Mutating a helical minibinder against a bacterial peroxiredoxin

The target was a bacterial thioredoxin-dependent peroxiredoxin, an enzyme that reduces peroxides.

Target sequence: MDFSLPITSGGEFKLSELTKPLVLFFYPRDNTPGCTVENQDFSRLYPEFIKAGYEVLGISRDKHITHCNFQKKHALTHQLLADPEETVCNLFNVMKDKTMYGKPVRGIERSTFILDKEKNIIKEWRKVTVDNHAEEVLEFIKSLG

Starting binder, 69 residues: DEKEELEEELYYVKIVMAYIEAIIEFLAELLEKYPGSKDAPEIKKIYNRMLRLHEIFFELKEALESQLN

In silico complex, binder last:
């Protein structure tokens, strides 16, 4: 699989050009309390992911400039991918539609994927709850060896 | 009419979200100031529930805004 999206470090991120395994976490929206906590947890643990040889990228439907401001505001150590067209969200099948109090709701179902160097999904978490999630992902990676 | 109902619902959803945000901030302060409290585990559970509740209301807010555009 391959995709290309704007990345907070500048320019476009192209998955096929990445030479290391990847933790890719999808979250609903920048600047909401839950998504802020999730990003801060991954940011705090980012050095451990790098030490294990993994890249970590967050992705949501927010615009690139929104991601840049969010990253700066919280001094996040990892980069963010902007997917406002839902292209990559649909590629990973993380969009869900539901009804709440009679109203249609469409959004990202919080999900995390681990891709190997060949871009195969080797692990996925769906319907993620934020509490201890980044730690759980790191523990899984360390268990691989 | 339906537009007026949607606008009223959006108004109240935003108010509820503001209250949830205030609760989140308060609980975060308690957890920071008193991390060793015997009540900290229960406070953290409530905090995480408020994060999820805010997310639900945020999704509803976006759905209402989309219908009004």
């Amino acid at each position: 699989m391959d995709f290309s999206l704007p990345i907070t470090s500048g320019g476009e991120f192209k998955l096929s050009e990445l030479t290391k395994p990847l933790v890719l976490f999808f979250y609903p929206r920048d600047n909401t309390p839950g998504c802020t906590v999730e990003n801060q947890d991954f940011s705090r643990l980012y050095p451990e992911f790098i030490k294990a040889g993994y890249e970590v990228l967050g992705i949501s439907r927010d615009k690139h400039i929104t991601h840049c401001n969010f990253q700066k505001k919280h001094a996040l150590t990892h980069q963010l991918l902007a997917d406002p067209e839902e292209t990559v969200c649909n590629l990973f099948n993380v969009m869900k539609d539901k009804t709440m109090y009679g109203k249609p709701v469409r959004g990202i179902e919080r999900s995390t994927f681990i891709l190997d160097k060949e871009k195969n999904i080797i692990k996925e978490w769906r319907k993620v709850t934020v509490d201890n999630h980044a730690e759980e992902v790191l523990e899984f990676i360390k268990s691989l060896g | 009419d339906e537009k007026e109902e949607l606008e009223e619902e959006l108004y109240y959803v935003k108010i509820v979200m503001a209250y949830i945000e205030a609760i989140i901030e308060f609980l975060a302060e308690l957890l920071e100031k008193y991390p060793g409290s015997k009540d900290a585990p229960e406070i953290k559970k409530i905090y995480n529930r408020m994060l999820r509740l805010h997310e639900i209301f945020f999704e509803l807010k976006e759905a209402l805004e989309s219908q009004l555009n």

The target's site combined a helical patch (Pro33, Gly34, Cys35, Val37), strand residues including Lys98, Met100, Lys103 and Val105, and loops bearing Arg29, Thr32, Arg61, Tyr101, Arg110 and Asp131. The binder faced it mainly with helix 2.

All structures and binding effects were computed, and none was measured. Every mutation was in the binder, and each variant was made from and compared with the reference, the best design up to that point.

1. The predicted interaction between the target and the I24M/H54V/F58S variant suffered greatly. Ile24 in helix 1 and His54 in helix 2 had rested on the target's Pro33, and Phe58 on its Arg29 and Thr32. The variant had no reliable placement, so thinner cover of this patch was only a possible cause.

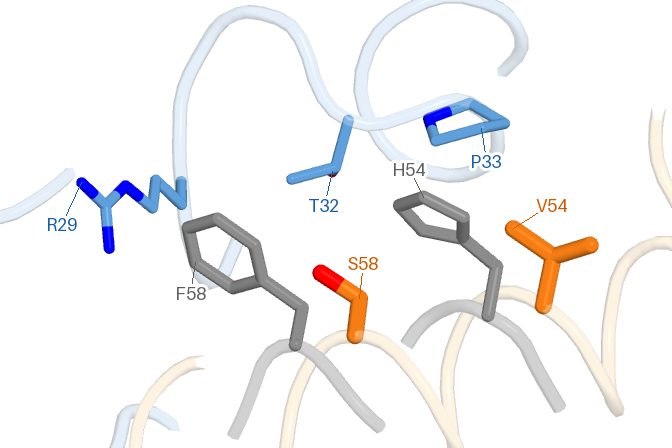
F58S and H54V by target Arg29, Thr32 and Pro33, with old side chains gray, new ones orange and target residues blue. These views use one predicted model apiece and draw its polar contacts as dashes; only those that persist from model to model count as bonds in the text.

2. Given E55D/F58A, the variant was expected to roughly equal the reference in binding. The shorter Asp55 kept the salt bridge to target Arg110, while Ala58 traded the ring's packing for a backbone hydrogen bond to target Arg29. The ring thus seemed dispensable, but the starting design remained the reference.

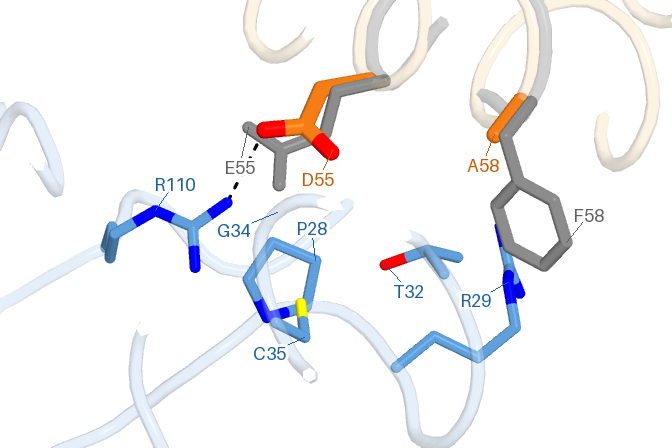
E55D and F58A with target Arg29, Thr32 and Arg110.

3. For K44L/L51N/E62K, predicted binding worsened sharply. Along helix 2, Lys44 and Glu62 had paired with the target's Asp131 and Arg29, and Leu51 had covered its Pro33, Gly34 and Val37. No dependable complex emerged. Removing a charge, reversing another and putting an amide on a nonpolar patch could each have contributed.

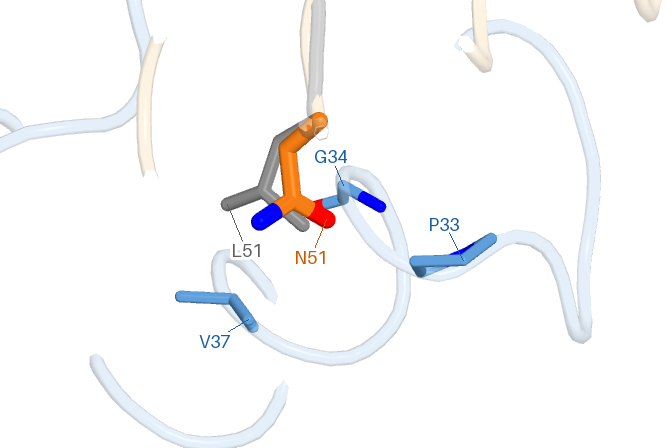
L51N, overlaid on the reference pose, by target Pro33, Gly34 and Val37.

4. With K44H/Y47L/N48A swapped in, the design ended up a weaker predicted binder. Lys44 and Asn48 had held target Asp131 by a salt bridge and a hydrogen bond, while Tyr47 grazed target Val37. The new arrangement was uncertain, but a mostly neutral histidine and an alanine would offer that carboxylate less.

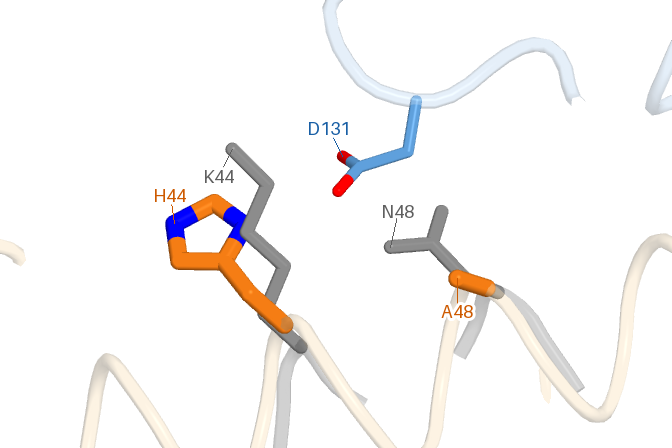
N48A and K44H beside target Asp131.

5. The computed effect of I24K/K44E/L64N on binding was a large decrease. Ile24 and Leu64, nonpolar contacts for the target's Pro33 and Lys103, became polar, and an acid replaced the lysine paired with its Asp131. Lost packing and repulsion were both plausible, although the variant could not be positioned with confidence.

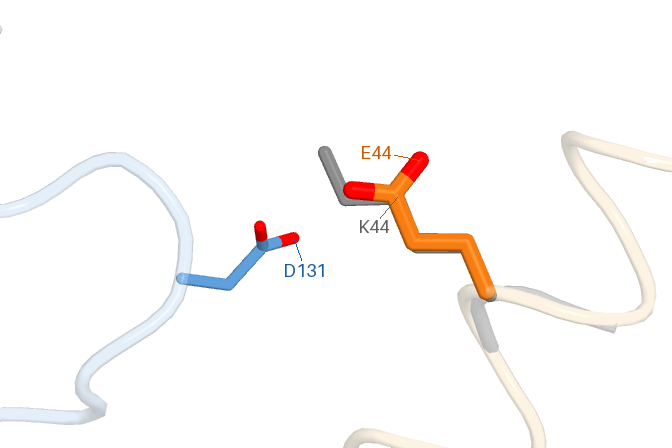
K44E, overlaid on the reference pose, near target Asp131.

6. The modelled interaction of the I24D/F58K/E62D variant with the target deteriorated badly, and its geometry was unresolved. Aspartate replaced the isoleucine on target Pro33, lysine replaced the ring beside target Arg29, and that arginine's acidic partner was shortened. Charge against a proline, or like charges side by side, may have been costly.

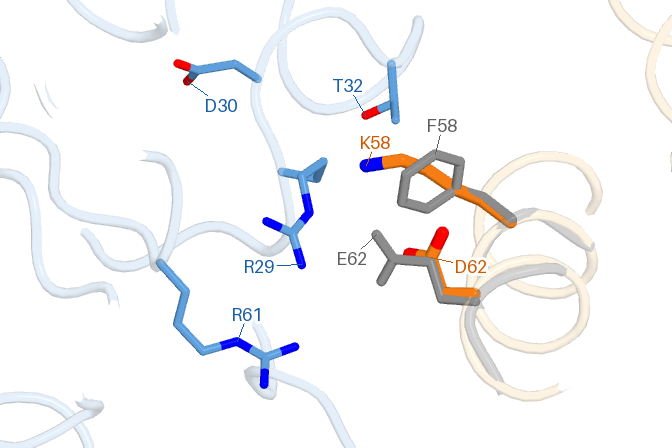
F58K and E62D, overlaid on the reference pose, with target Arg29, Thr32 and Arg61.

7. Given E55I/L60Q, the variant was expected to fall far short of the reference in binding. In helix 2, Glu55 had bridged to target Arg110 and Leu60 had leaned on target Lys103. No trustworthy pose was found. Unlike the earlier aspartate, isoleucine could not pair with arginine, though the polar Gln60 might also have mattered.

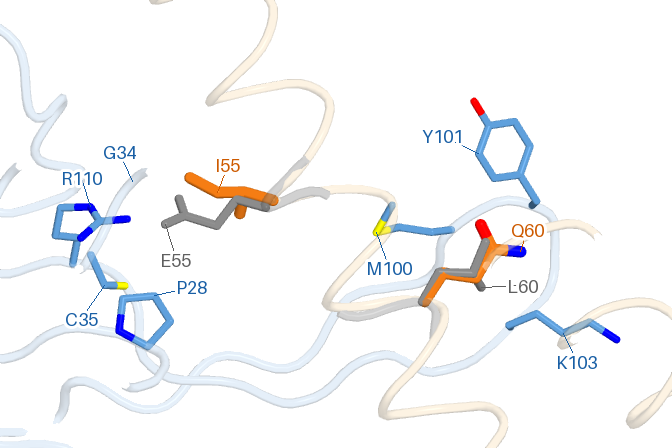
E55I and L60Q, overlaid on the reference pose, with target Met100, Lys103 and Arg110.

8. For Y47L/F58Y, computed binding worsened. Tyr58 lay against the target's Arg29 and Thr32 just as phenylalanine had, and Leu47 lost only a marginal touch on its Val37. These contacts did not explain the decline, although both variants carrying Y47L had now fared worse.

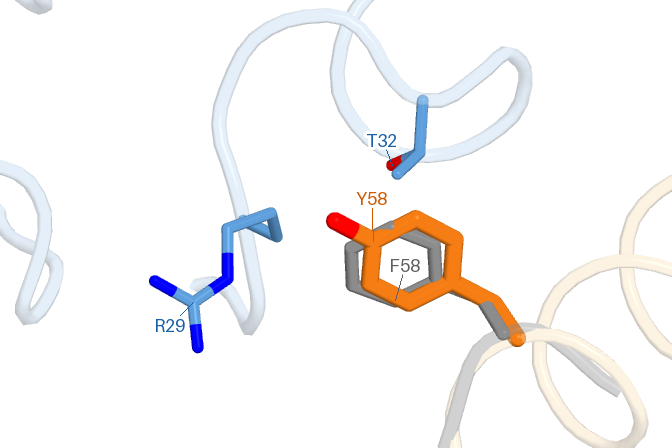
F58Y against target Arg29 and Thr32.

9. Introducing I24V/R52K/E55K gave a much weaker predicted binder, with no settled position on the target. Two changes were conservative: Ile24, on target Pro33, was shortened, and Arg52, which brushed target Thr129, stayed basic. The charge reversal at position 55, opposite target Arg110, was the likeliest culprit but was not tested alone.

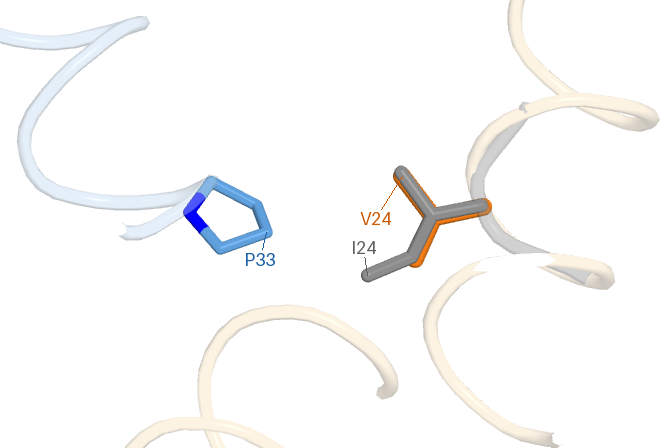
I24V, overlaid on the reference pose, beside target Pro33.

10. The predicted change in binding for H54Q/E55R was a steep drop. The ring on target Pro33 gave way to a flexible amide, and the acid paired with target Arg110 became another arginine. Although the new contacts were undetermined, the result again suggested that position 55 needed a negative charge.

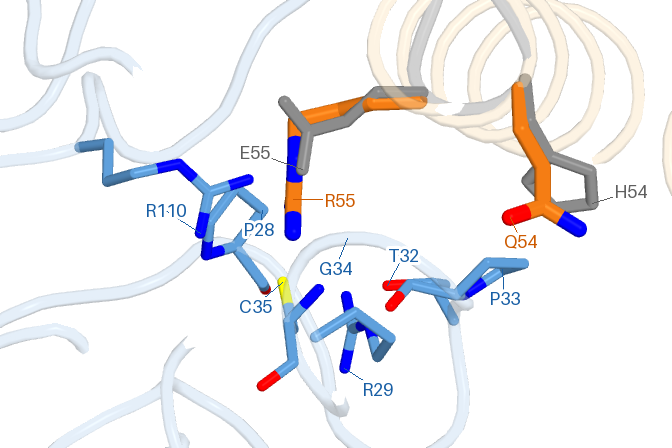
E55R and H54Q, overlaid on the reference pose, with target Pro33 and Arg110.

11. The predicted interaction between the target and the K44R/R52M/F58I variant suffered. Position 44 kept a positive charge for target Asp131, position 52 lost its charge near target Thr129, and a branched side chain replaced the ring on target Arg29 and Thr32. With the pose in doubt, no cause stood out.

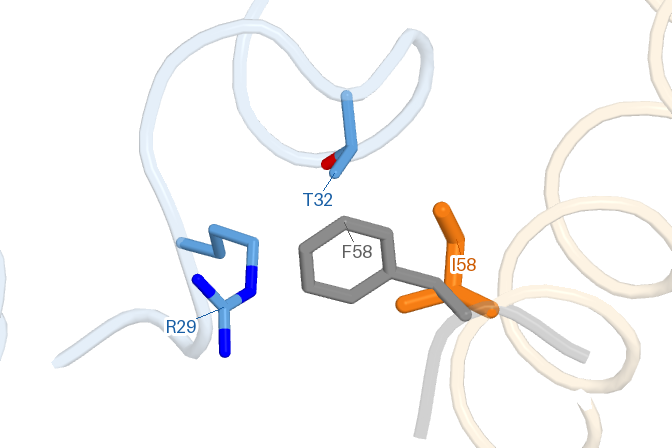
F58I beside target Arg29 and Thr32.

12. Given L51R/R52M/A63R, the variant was expected to bind far less well than the reference. Arginines replaced Leu51, on the target's Pro33, Gly34 and Val37, and Ala63, at the edge of its Pro104 and Val105; Arg52 had only skimmed its Thr129. The placement was unreliable, but long cations probably suited neither nonpolar patch.

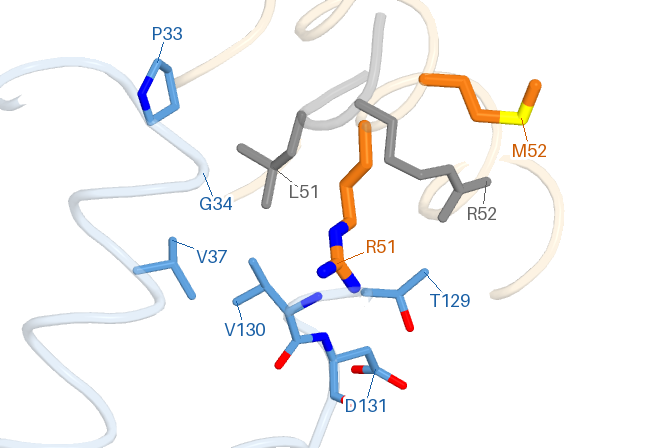
L51R and R52M with target Pro33, Gly34, Val37 and Thr129.

13. For E9W/A63L, modelled binding weakened, and the complex was poorly defined. Tryptophan removed the acid in helix 1 that had paired with target Lys103, while leucine added bulk where Ala63 just reached target Pro104 and Val105. Either the missing salt bridge or crowding could have been responsible.

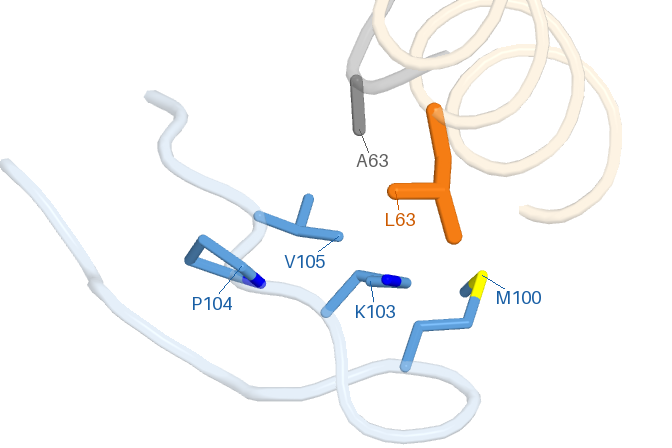
A63L by target Lys103, Pro104 and Val105.

14. With H54Y/I56D swapped in, the design ended up a much stronger predicted binder and became the reference. Tyr54 covered the target's Thr32 as well as Pro33. Asp56 kept isoleucine's contact with target Met100 and also packed and paired with target Lys98, which lost its bridge to the binder's Glu59. Elsewhere, binder Asn48 left target Asp131 for Thr129, and binder Glu55 gained contact with target Pro28. The broader ring and the well-placed acid may both have helped.

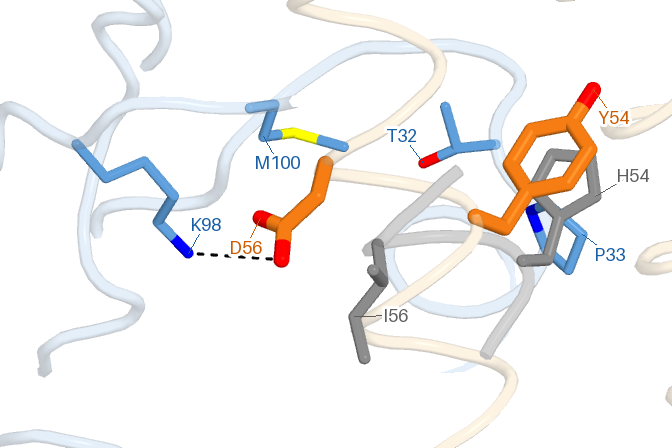
I56D and H54Y with target Thr32, Pro33, Lys98 and Met100.

15. The computed effect of Y54K/E62Q on binding was a large decrease. Lysine replaced the ring over the target's Thr32 and Pro33, and Glu62, then lying against its Arg29, lost its charge. No credible pose resulted. Every variant without a ring at position 54 had fared badly, though always with other mutations present.

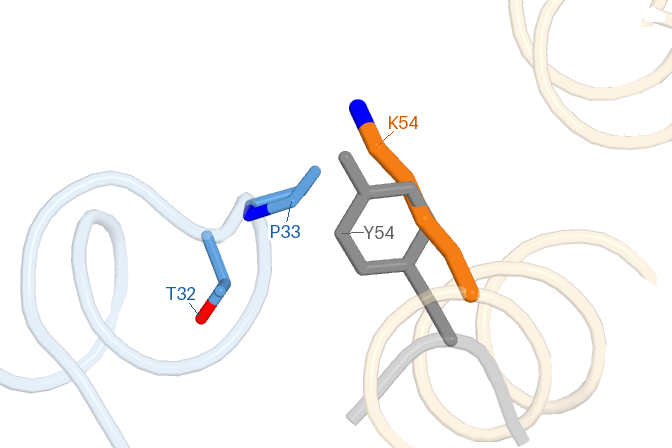
Y54K beside target Thr32 and Pro33.

16. The predicted interaction between the target and the F57H/F58A/E59D variant benefited, and this became the reference. His57 kept phenylalanine's packing on the target's Met100 and Tyr101 and added a hydrogen bond to Tyr101. Ala58 gave up target Thr32 but still touched target Arg29, now hydrogen-bonding to it through the backbone. Glu59 had bridged the target's Arg29 and Arg61 and touched its Gly107; Asp59 instead bridged Arg29 and Lys98 and touched Val105. Binder Glu55 gained a hydrogen bond to target Thr32, and binder Glu62 a salt bridge to Arg29. Smaller side chains may have let this polar network form.

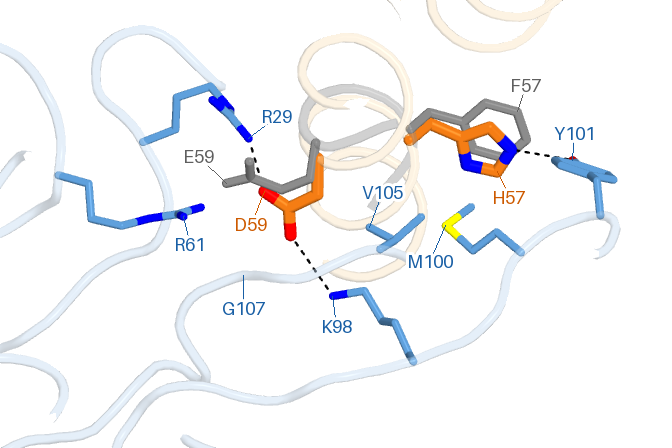
E59D and F57H with target Arg29, Arg61, Lys98, Met100 and Tyr101.

17. Given L6F/L60I/L64F, the variant was expected to fall short of the reference in binding. Phe6 in helix 1 newly reached target Lys103, and Phe64 retained leucine's contact with it. Ile60 kept the target's Met100 and Val105 but lost Tyr101 and Lys103, although binder Val13 now met Tyr101. The hydrogen bonds from binder Glu55 and Ala58 also disappeared, suggesting that the added rings did not offset a poorer fit along helix 2.

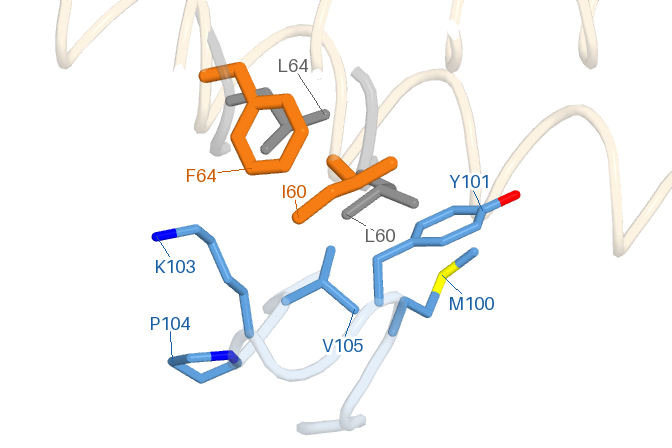
L60I and L64F with target Met100, Tyr101, Lys103 and Val105.

The best design overall was variant 16, carrying H54Y/I56D/F57H/F58A/E59D. It had a confidently modelled interface and was predicted to bind far better than the starting design.

Final sequence: DEKEELEEELYYVKIVMAYIEAIIEFLAELLEKYPGSKDAPEIKKIYNRMLRLYEDHADLKEALESQLN

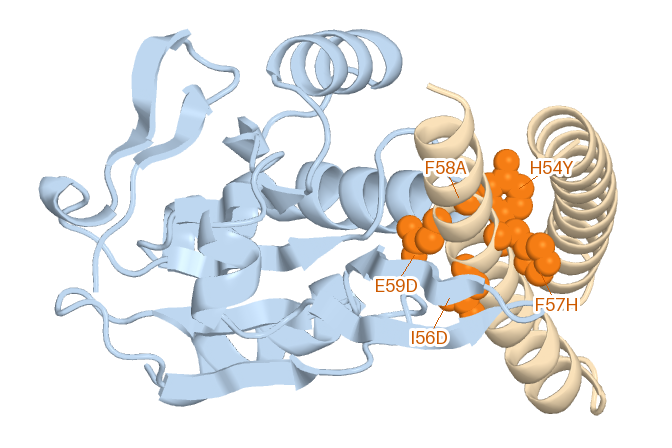
The final complex, with the target pale blue, the binder pale orange and side chains that differ from the start as orange spheres.

Since mutations always came in groups, the preferences of single positions remained inferences. The predictions favored binder acids facing the target's basic residues: position 55 for Arg110, 56 for Lys98, 59 for Lys98 and Arg29, 62 for Arg29 and Arg61, and 9 for Lys103. The target's Asp131 called for the opposite charge, supplied by Lys44.

They also favored covering target Pro33 with Ile24, Leu51 and a ring at position 54, preferably tyrosine. On the strand side, Leu60 and Leu64 supplied nonpolar packing, and His57 combined packing with a hydrogen bond to target Tyr101. Alanine sufficed at position 58. The changes to avoid, by these predictions, were removing or reversing the charge at 55 or 62, putting charged or amide side chains over Pro33, and enlarging Ala63.